# Fitting a nanobody to a polyketide cyclase family protein

How can a binder cover greasy side chains and exposed backbone while also accommodating several arginines? That is the problem posed by this site on a Pseudonocardia protein of the polyketide cyclase / dehydrase and lipid transport family.

Target sequence: MPTVRTEIDVDAPPEIVWQLITAPDGRDWDPFFARIAGTLEPGERLDVALCATYGGMRFRPRVDVADAPHELVWTGRFLIPGLVDGRHGFRLTRRAGGGTHLEHREEFRGLLVPLAGRVVRDAGAGFAAFNSALKARAEHPDTAPATA

Starting nanobody: QVQLVESGGGSVQAGGSLRLSCAASGKLYRYVGIGWFRQAPGKEREGVAALYPLFGLTYYADSVKGRFTVSLDNAKNTVYLQMNSLKPEDTALYYCAATNNLDARPFRPGDYDYWGQGTQVTVSA

A model of the two together, with the target as the first chain:
Amino acid sequence: MPTVRTEIDVDAPPEIVWQLITAPDGRDWDPFFARIAGTLEPGERLDVALCATYGGMRFRPRVDVADAPHELVWTGRFLIPGLVDGRHGFRLTRRAGGGTHLEHREEFRGLLVPLAGRVVRDAGAGFAAFNSALKARAEHPDTAPATA
Amino acid sequence: QVQLVESGGGSVQAGGSLRLSCAASGKLYRYVGIGWFRQAPGKEREGVAALYPLFGLTYYADSVKGRFTVSLDNAKNTVYLQMNSLKPEDTALYYCAATNNLDARPFRPGDYDYWGQGTQVTVSA
């Protein structure tokens, strides 16, 4: 079962990092997700779209965990459950100095996963780009109001 | 924003063959799904064939299974619909469509984002 797991330390509190990850708008900083929208409650479906660089794909994952500001987990699928399912997770842990340790991961399951090697590799690159951009945005916040 | 242009339609006697082409302005292999739909006068648009390039999956409507074949030529950025053993019931305006929706079902028109203008196929008895 392939898993992509990335980590980064961010010199900002988990509450700020959470707000950036989960913002329904003002996502120009994000090179990976073009949109994450919807009610962050277990059982609810979100509207998620990837940036064009990563295929511009959109999907409606179901929220598994929404424990602000510590953990967000959702499960998305290709076509039907069981072909390719991705369980996507963000885990934020407060660091001793008041910053955040972010773990950003995806677990892939399903019948077609043996054919998904490129998808798994592209996710790794995408997560790394997301994490670096998030760090830069959180540590150098724009003083202009975010659009709502 | 992909532009899709169908070609290859025409008139043919029952039992004949046609190959439809759909040329795209963007890379079709990067889309979640590519489909062929058709609409006969007075009927709803219906799915005919679909291809999901990421994993090479193909789907066919029961009415065309065994007669039609969908394929993608990545080098030409063109999707084809080979139609054999044509019947008068196959007469319709045929549309090429593409989607980036991971949840898109093969034959639901509302799940497809981009559409061509269509090419007419007429099959005489």

All structures are modelled, and each mutation's effect is read from a predicted rating of the interface, not from an experiment. Numbering is sequential along each chain rather than by an antibody scheme. Mutations are always in the binder, and each mutant is built on and compared with the current lead, initially the starting nanobody.

## The hydrophobic patch and the arginines

Q: What does F55V/N100W do?

A: It is computed to be strongly unfavorable, with no reliable binding pose. In CDR2, F55 covers the target's F78, V84, L112, L115 and A116. In CDR3, N100 sits against target G56 and pairs backbones with R58. Valine may underfill the patch or tryptophan may crowd the loop.

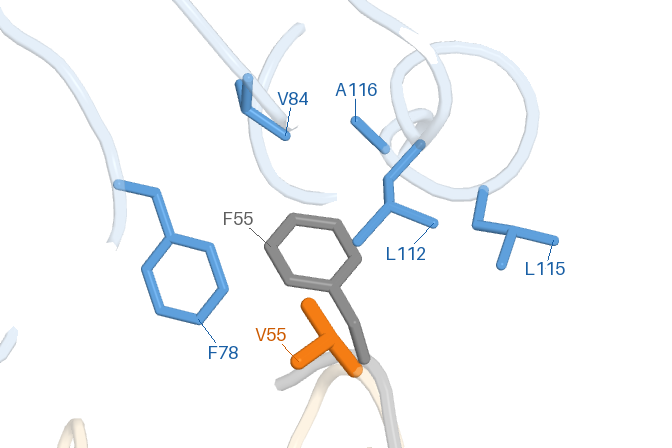
F55V, laid onto the earlier pose beside target F78, V84 and L112, with the old side chain gray, the new orange and the target blue. Throughout, dashed lines are the polar contacts of just the one model drawn; a bond that most other predictions lack is treated as absent in the text.

Q: How does D103E/R105L fare?

A: This CDR3 pair is computed to be highly favorable and becomes the current lead. D103 only hydrogen-bonds to the target's R60 backbone. The longer E103 keeps that bond, forms salt bridges with target R45 and R77, and lies against F59. L105 grazes target L79 and I80, where arginine had no stable contact. Reach probably matters, though neither mutation is tested alone.

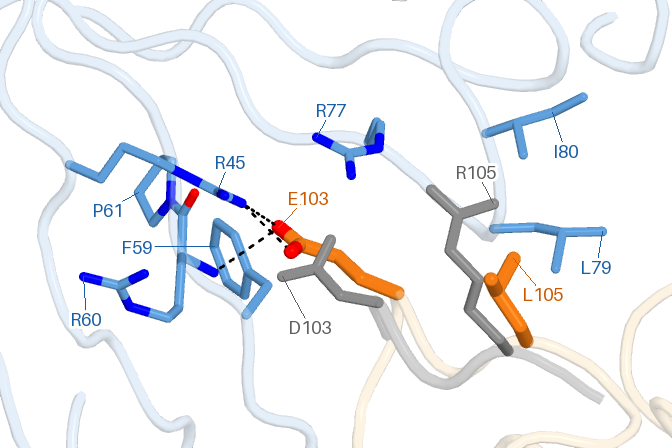
D103E/R105L with target R45, R60, R77 and L79.

Q: What about R30F/E103T/L105W?

A: The computed effect is very unfavorable, and the pose becomes uncertain. Threonine cannot make E103's salt bridges, a plausible cause, but aromatic rings also replace the lightly engaged R30 and L105.

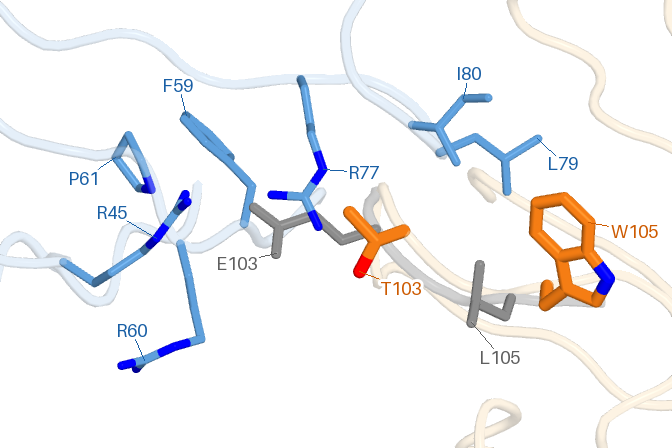
E103T/L105W with target R45, R77 and L79.

Q: What follows from Y52S/N100Q/D113S?

A: It is computed to be sharply unfavorable, leaving no dependable pose. It removes Y52's ring from target F78 and L79, lengthens N100, and gives up D113's salt bridge to target R58. Any of these could be responsible.

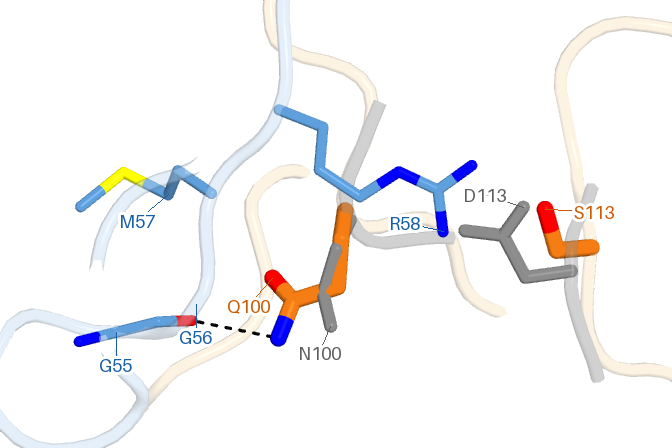
N100Q/D113S with target G56 and R58.

## CDR1 and the surface around the target's L79

Q: What happens with V32W in CDR1?

A: Tryptophan is computed to be favorable and is carried forward. V32 contacts target M57 and F78. W32 stays against M57 and hydrogen-bonds to the backbone of target G55, while binder Y31 also gains contact with M57. The benefit may come from indole offering both a greasy face and a hydrogen-bond donor.

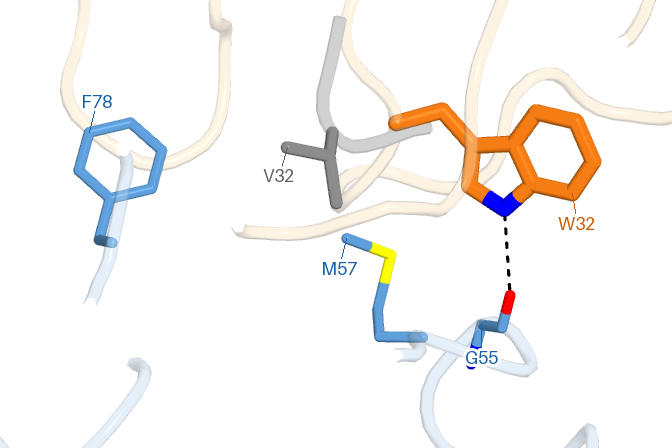
V32W with target G55, M57 and F78.

Q: Does Y31K/N101D change the picture?

A: It is computed to be neutral, so the current lead stays. Y31 rests on target Y54, G55 and M57 and hydrogen-bonds to D122, whereas lysine keeps only Y54. Both D101 and E103 gain salt bridges to target R60, so gains and losses may cancel.

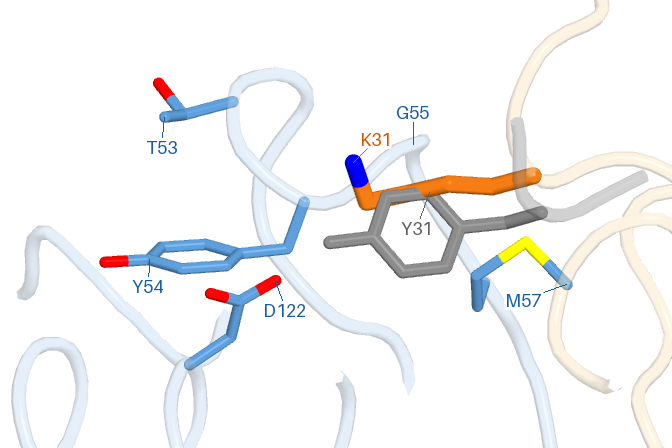
Y31K with target Y54, G55, M57 and D122.

Q: And L105M?

A: The computed result is essentially unchanged, and leucine stays. Methionine settles more fully against target L79 and I80, but binder F55 loses target L115. Extra contact need not improve a design.

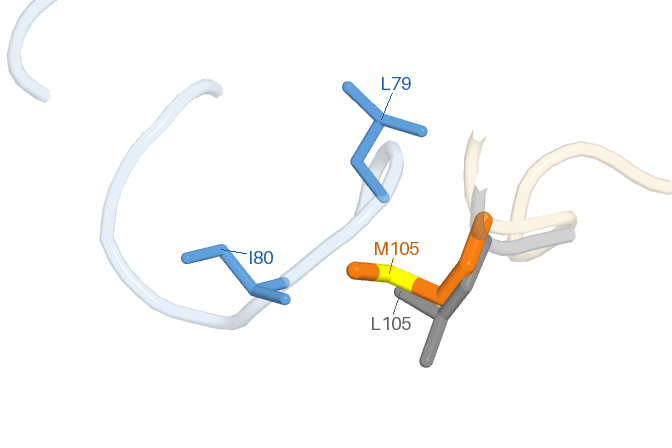
L105M with target L79 and I80.

Q: How does Y31L/A104P/L105I turn out?

A: Together these are computed to be strongly unfavorable, with no trustworthy pose. Leucine lacks Y31's hydroxyl for target D122. A104 and L105 only brush target L79, but proline and a branched isoleucine could distort CDR3 beside E103.

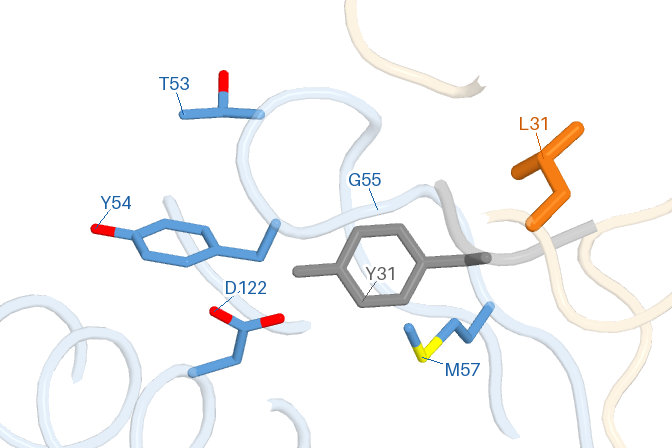
Y31L with target Y54, M57 and D122.

Q: What is the effect of Y52F in CDR2?

A: It is computed to make little difference and is not kept. Either ring lies against target F78 and L79, suggesting that the hydroxyl contributes little.

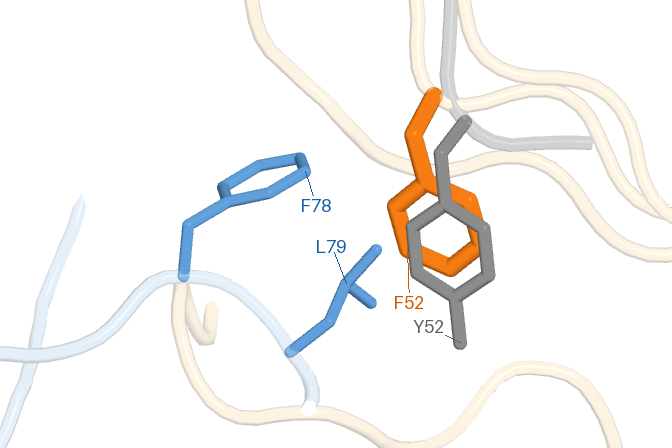
Y52F with target F78 and L79.

Q: What does R30N/Y31K/N101D bring?

A: This mutant is computed to be favorable and becomes the current lead. R30 forms a salt bridge with target D122 but presses against the like-charged R118. N30 hydrogen-bonds to R118 instead. K31 lies on target Y54 and G55, and D101 and E103 pair with R60. Since Y31K/N101D was neutral, R30N makes the difference in this background, perhaps by easing repulsion, although K31 is itself near R118.

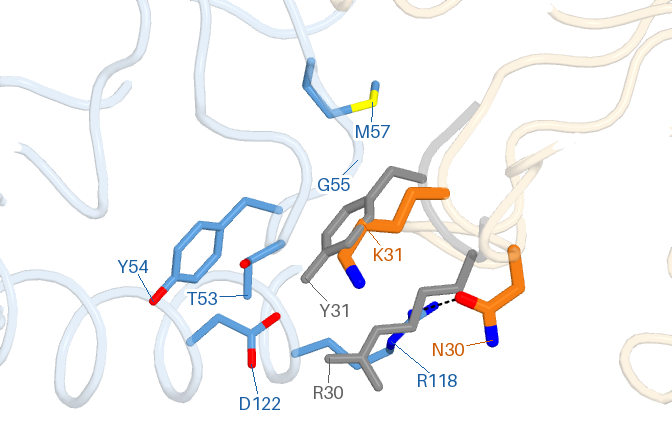
R30N/Y31K with target Y54, G55, R118 and D122.

## The CDR3 backbone pairing and its surroundings

Q: What comes of N100K/L102I?

A: The pair is computed to be unfavorable. Backbone pairing with target R58 survives, and isoleucine keeps leucine's contacts. Lysine, however, loses N100's other hydrogen bonds to target G56 and R58, and D101's salt bridge disappears. A short, neutral amide may suit this spot better.

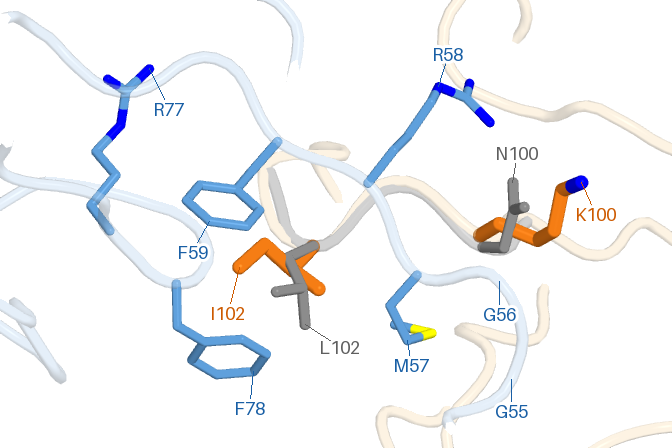
N100K/L102I with target G56, M57, R58 and F59.

Q: Where does L54Y/D101V/L105V lead?

A: The computed outcome is unfavorable. Binder L54 touches target V119, and tyrosine adds hydrogen bonds to D122 and the R118 backbone. But V101 cannot form a salt bridge with target R60, and V105 no longer reaches L79. Those losses may outweigh the gain.

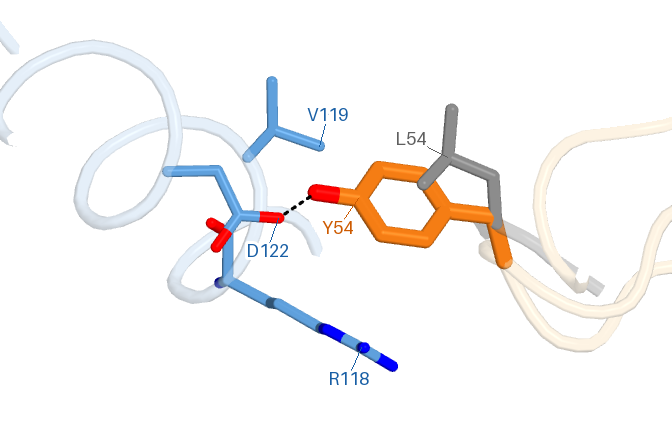
L54Y with target R118, V119 and D122.

Q: What about D101P alone?

A: Proline is computed to be severely unfavorable, and no credible pose emerges. The R60 salt bridge is unlikely to be the whole reason, since earlier leads managed with asparagine. Proline probably disturbs the backbone between N100 and L102, which both pair with target R58.

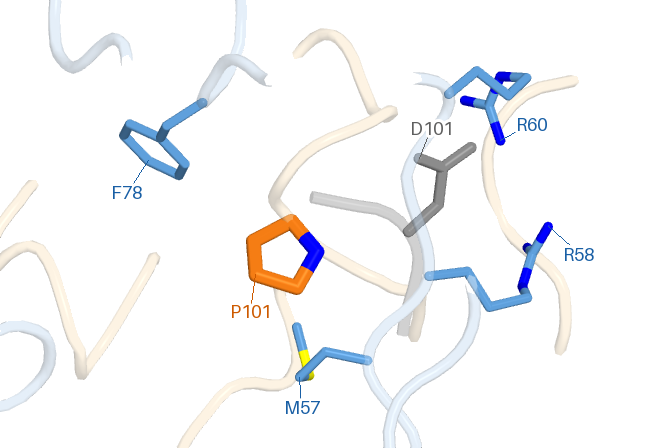
D101P, laid onto the earlier pose, with target M57, R58 and R60.

Q: How does Y29E/L102I compare?

A: It is computed to be very unfavorable. Neither residue at binder position 29 holds a lasting contact, and I102 actually adds target R77 and F78. N100 loses its hydrogen bond to target G56, as in the other L102I mutant, but the contacts do not explain so large a drop.

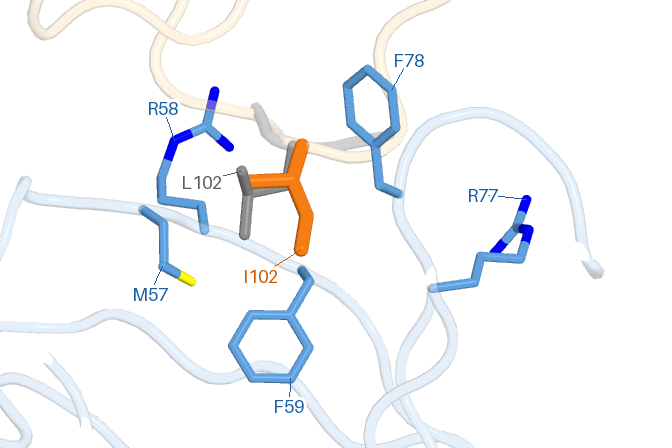
L102I with target F59, R77 and F78.

## The target's helix and glycine loop

Q: What does Y52L/L54E do?

A: It is computed to be unfavorable. E54 gains a salt bridge to target R118 but lies near the like-charged D122. L52 loses target F78, as does binder L57, and binder Y59 loses L79. Poorer hydrophobic coverage or repulsion could be the cost.

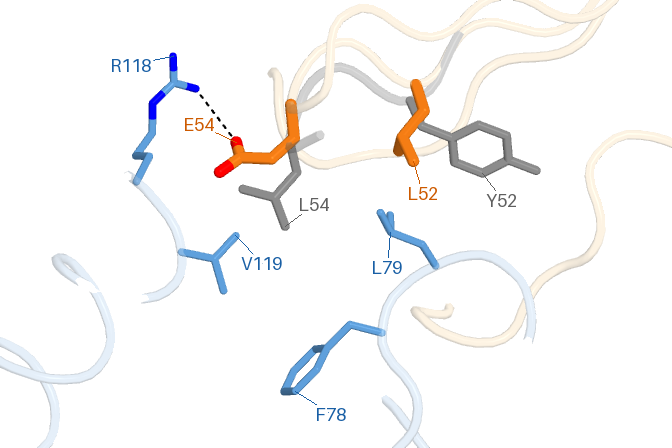
Y52L/L54E with target F78, L79, R118 and V119.

Q: And K31M?

A: Methionine is computed to be strongly unfavorable. It leaves target Y54 and G55 and only skims M57. W32 loses its G55 hydrogen bond, and binder Y52 and L57 lose target F78. The polar tip shared by lysine and tyrosine may help position CDR1.

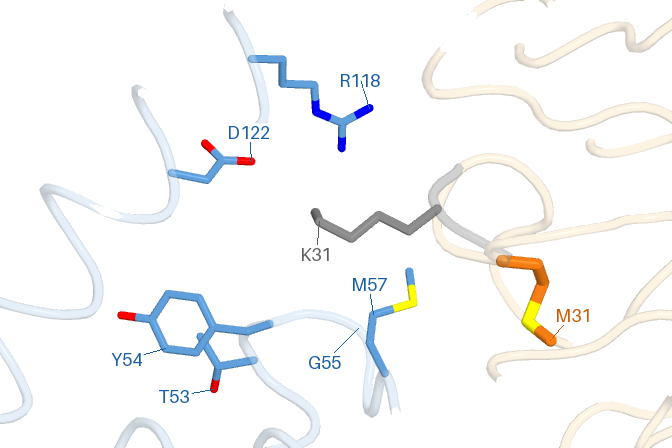
K31M with target Y54, G55 and M57.

## What this target wants

The best design carries R30N/Y31K/V32W/N101D/D103E/R105L. It is computed to be far more favorable than the start, with a confidently predicted interface.

Final nanobody: QVQLVESGGGSVQAGGSLRLSCAASGKLYNKWGIGWFRQAPGKEREGVAALYPLFGLTYYADSVKGRFTVSLDNAKNTVYLQMNSLKPEDTALYYCAATNDLEALPFRPGDYDYWGQGTQVTVSA

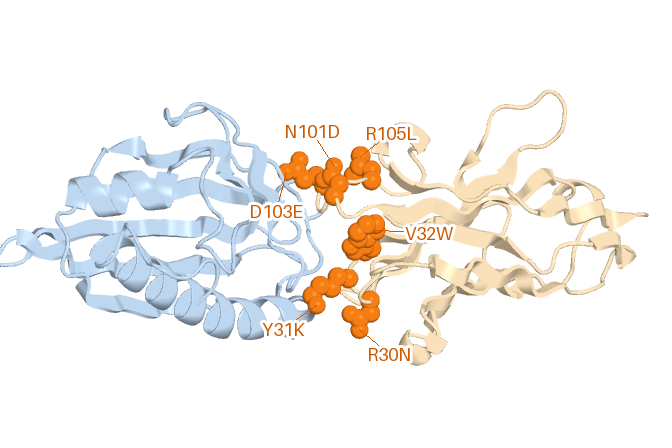
The final complex, target pale blue and binder pale orange, with changed side chains as orange spheres.

In CDR3, the predictions favor acids facing the target's arginines: E103 for R45, R60 and R77, D101 for R60, and D113 for R58. They favor keeping N100 and L102 paired with the target backbone, with leucine or methionine at 105 near target L79.

In CDR2, they favor an aromatic ring at 52 and retaining F55 and L57 over the patch around target F78. In CDR1, they favor W32 bonding to target G55, and a neutral N30 facing R118 alongside K31.

The clearest things to avoid are proline at 101 and methionine at 31. Shrinking the CDR2 aromatics, replacing N100 or L102, and removing the acids also look risky, though these changes appear only in combination with others.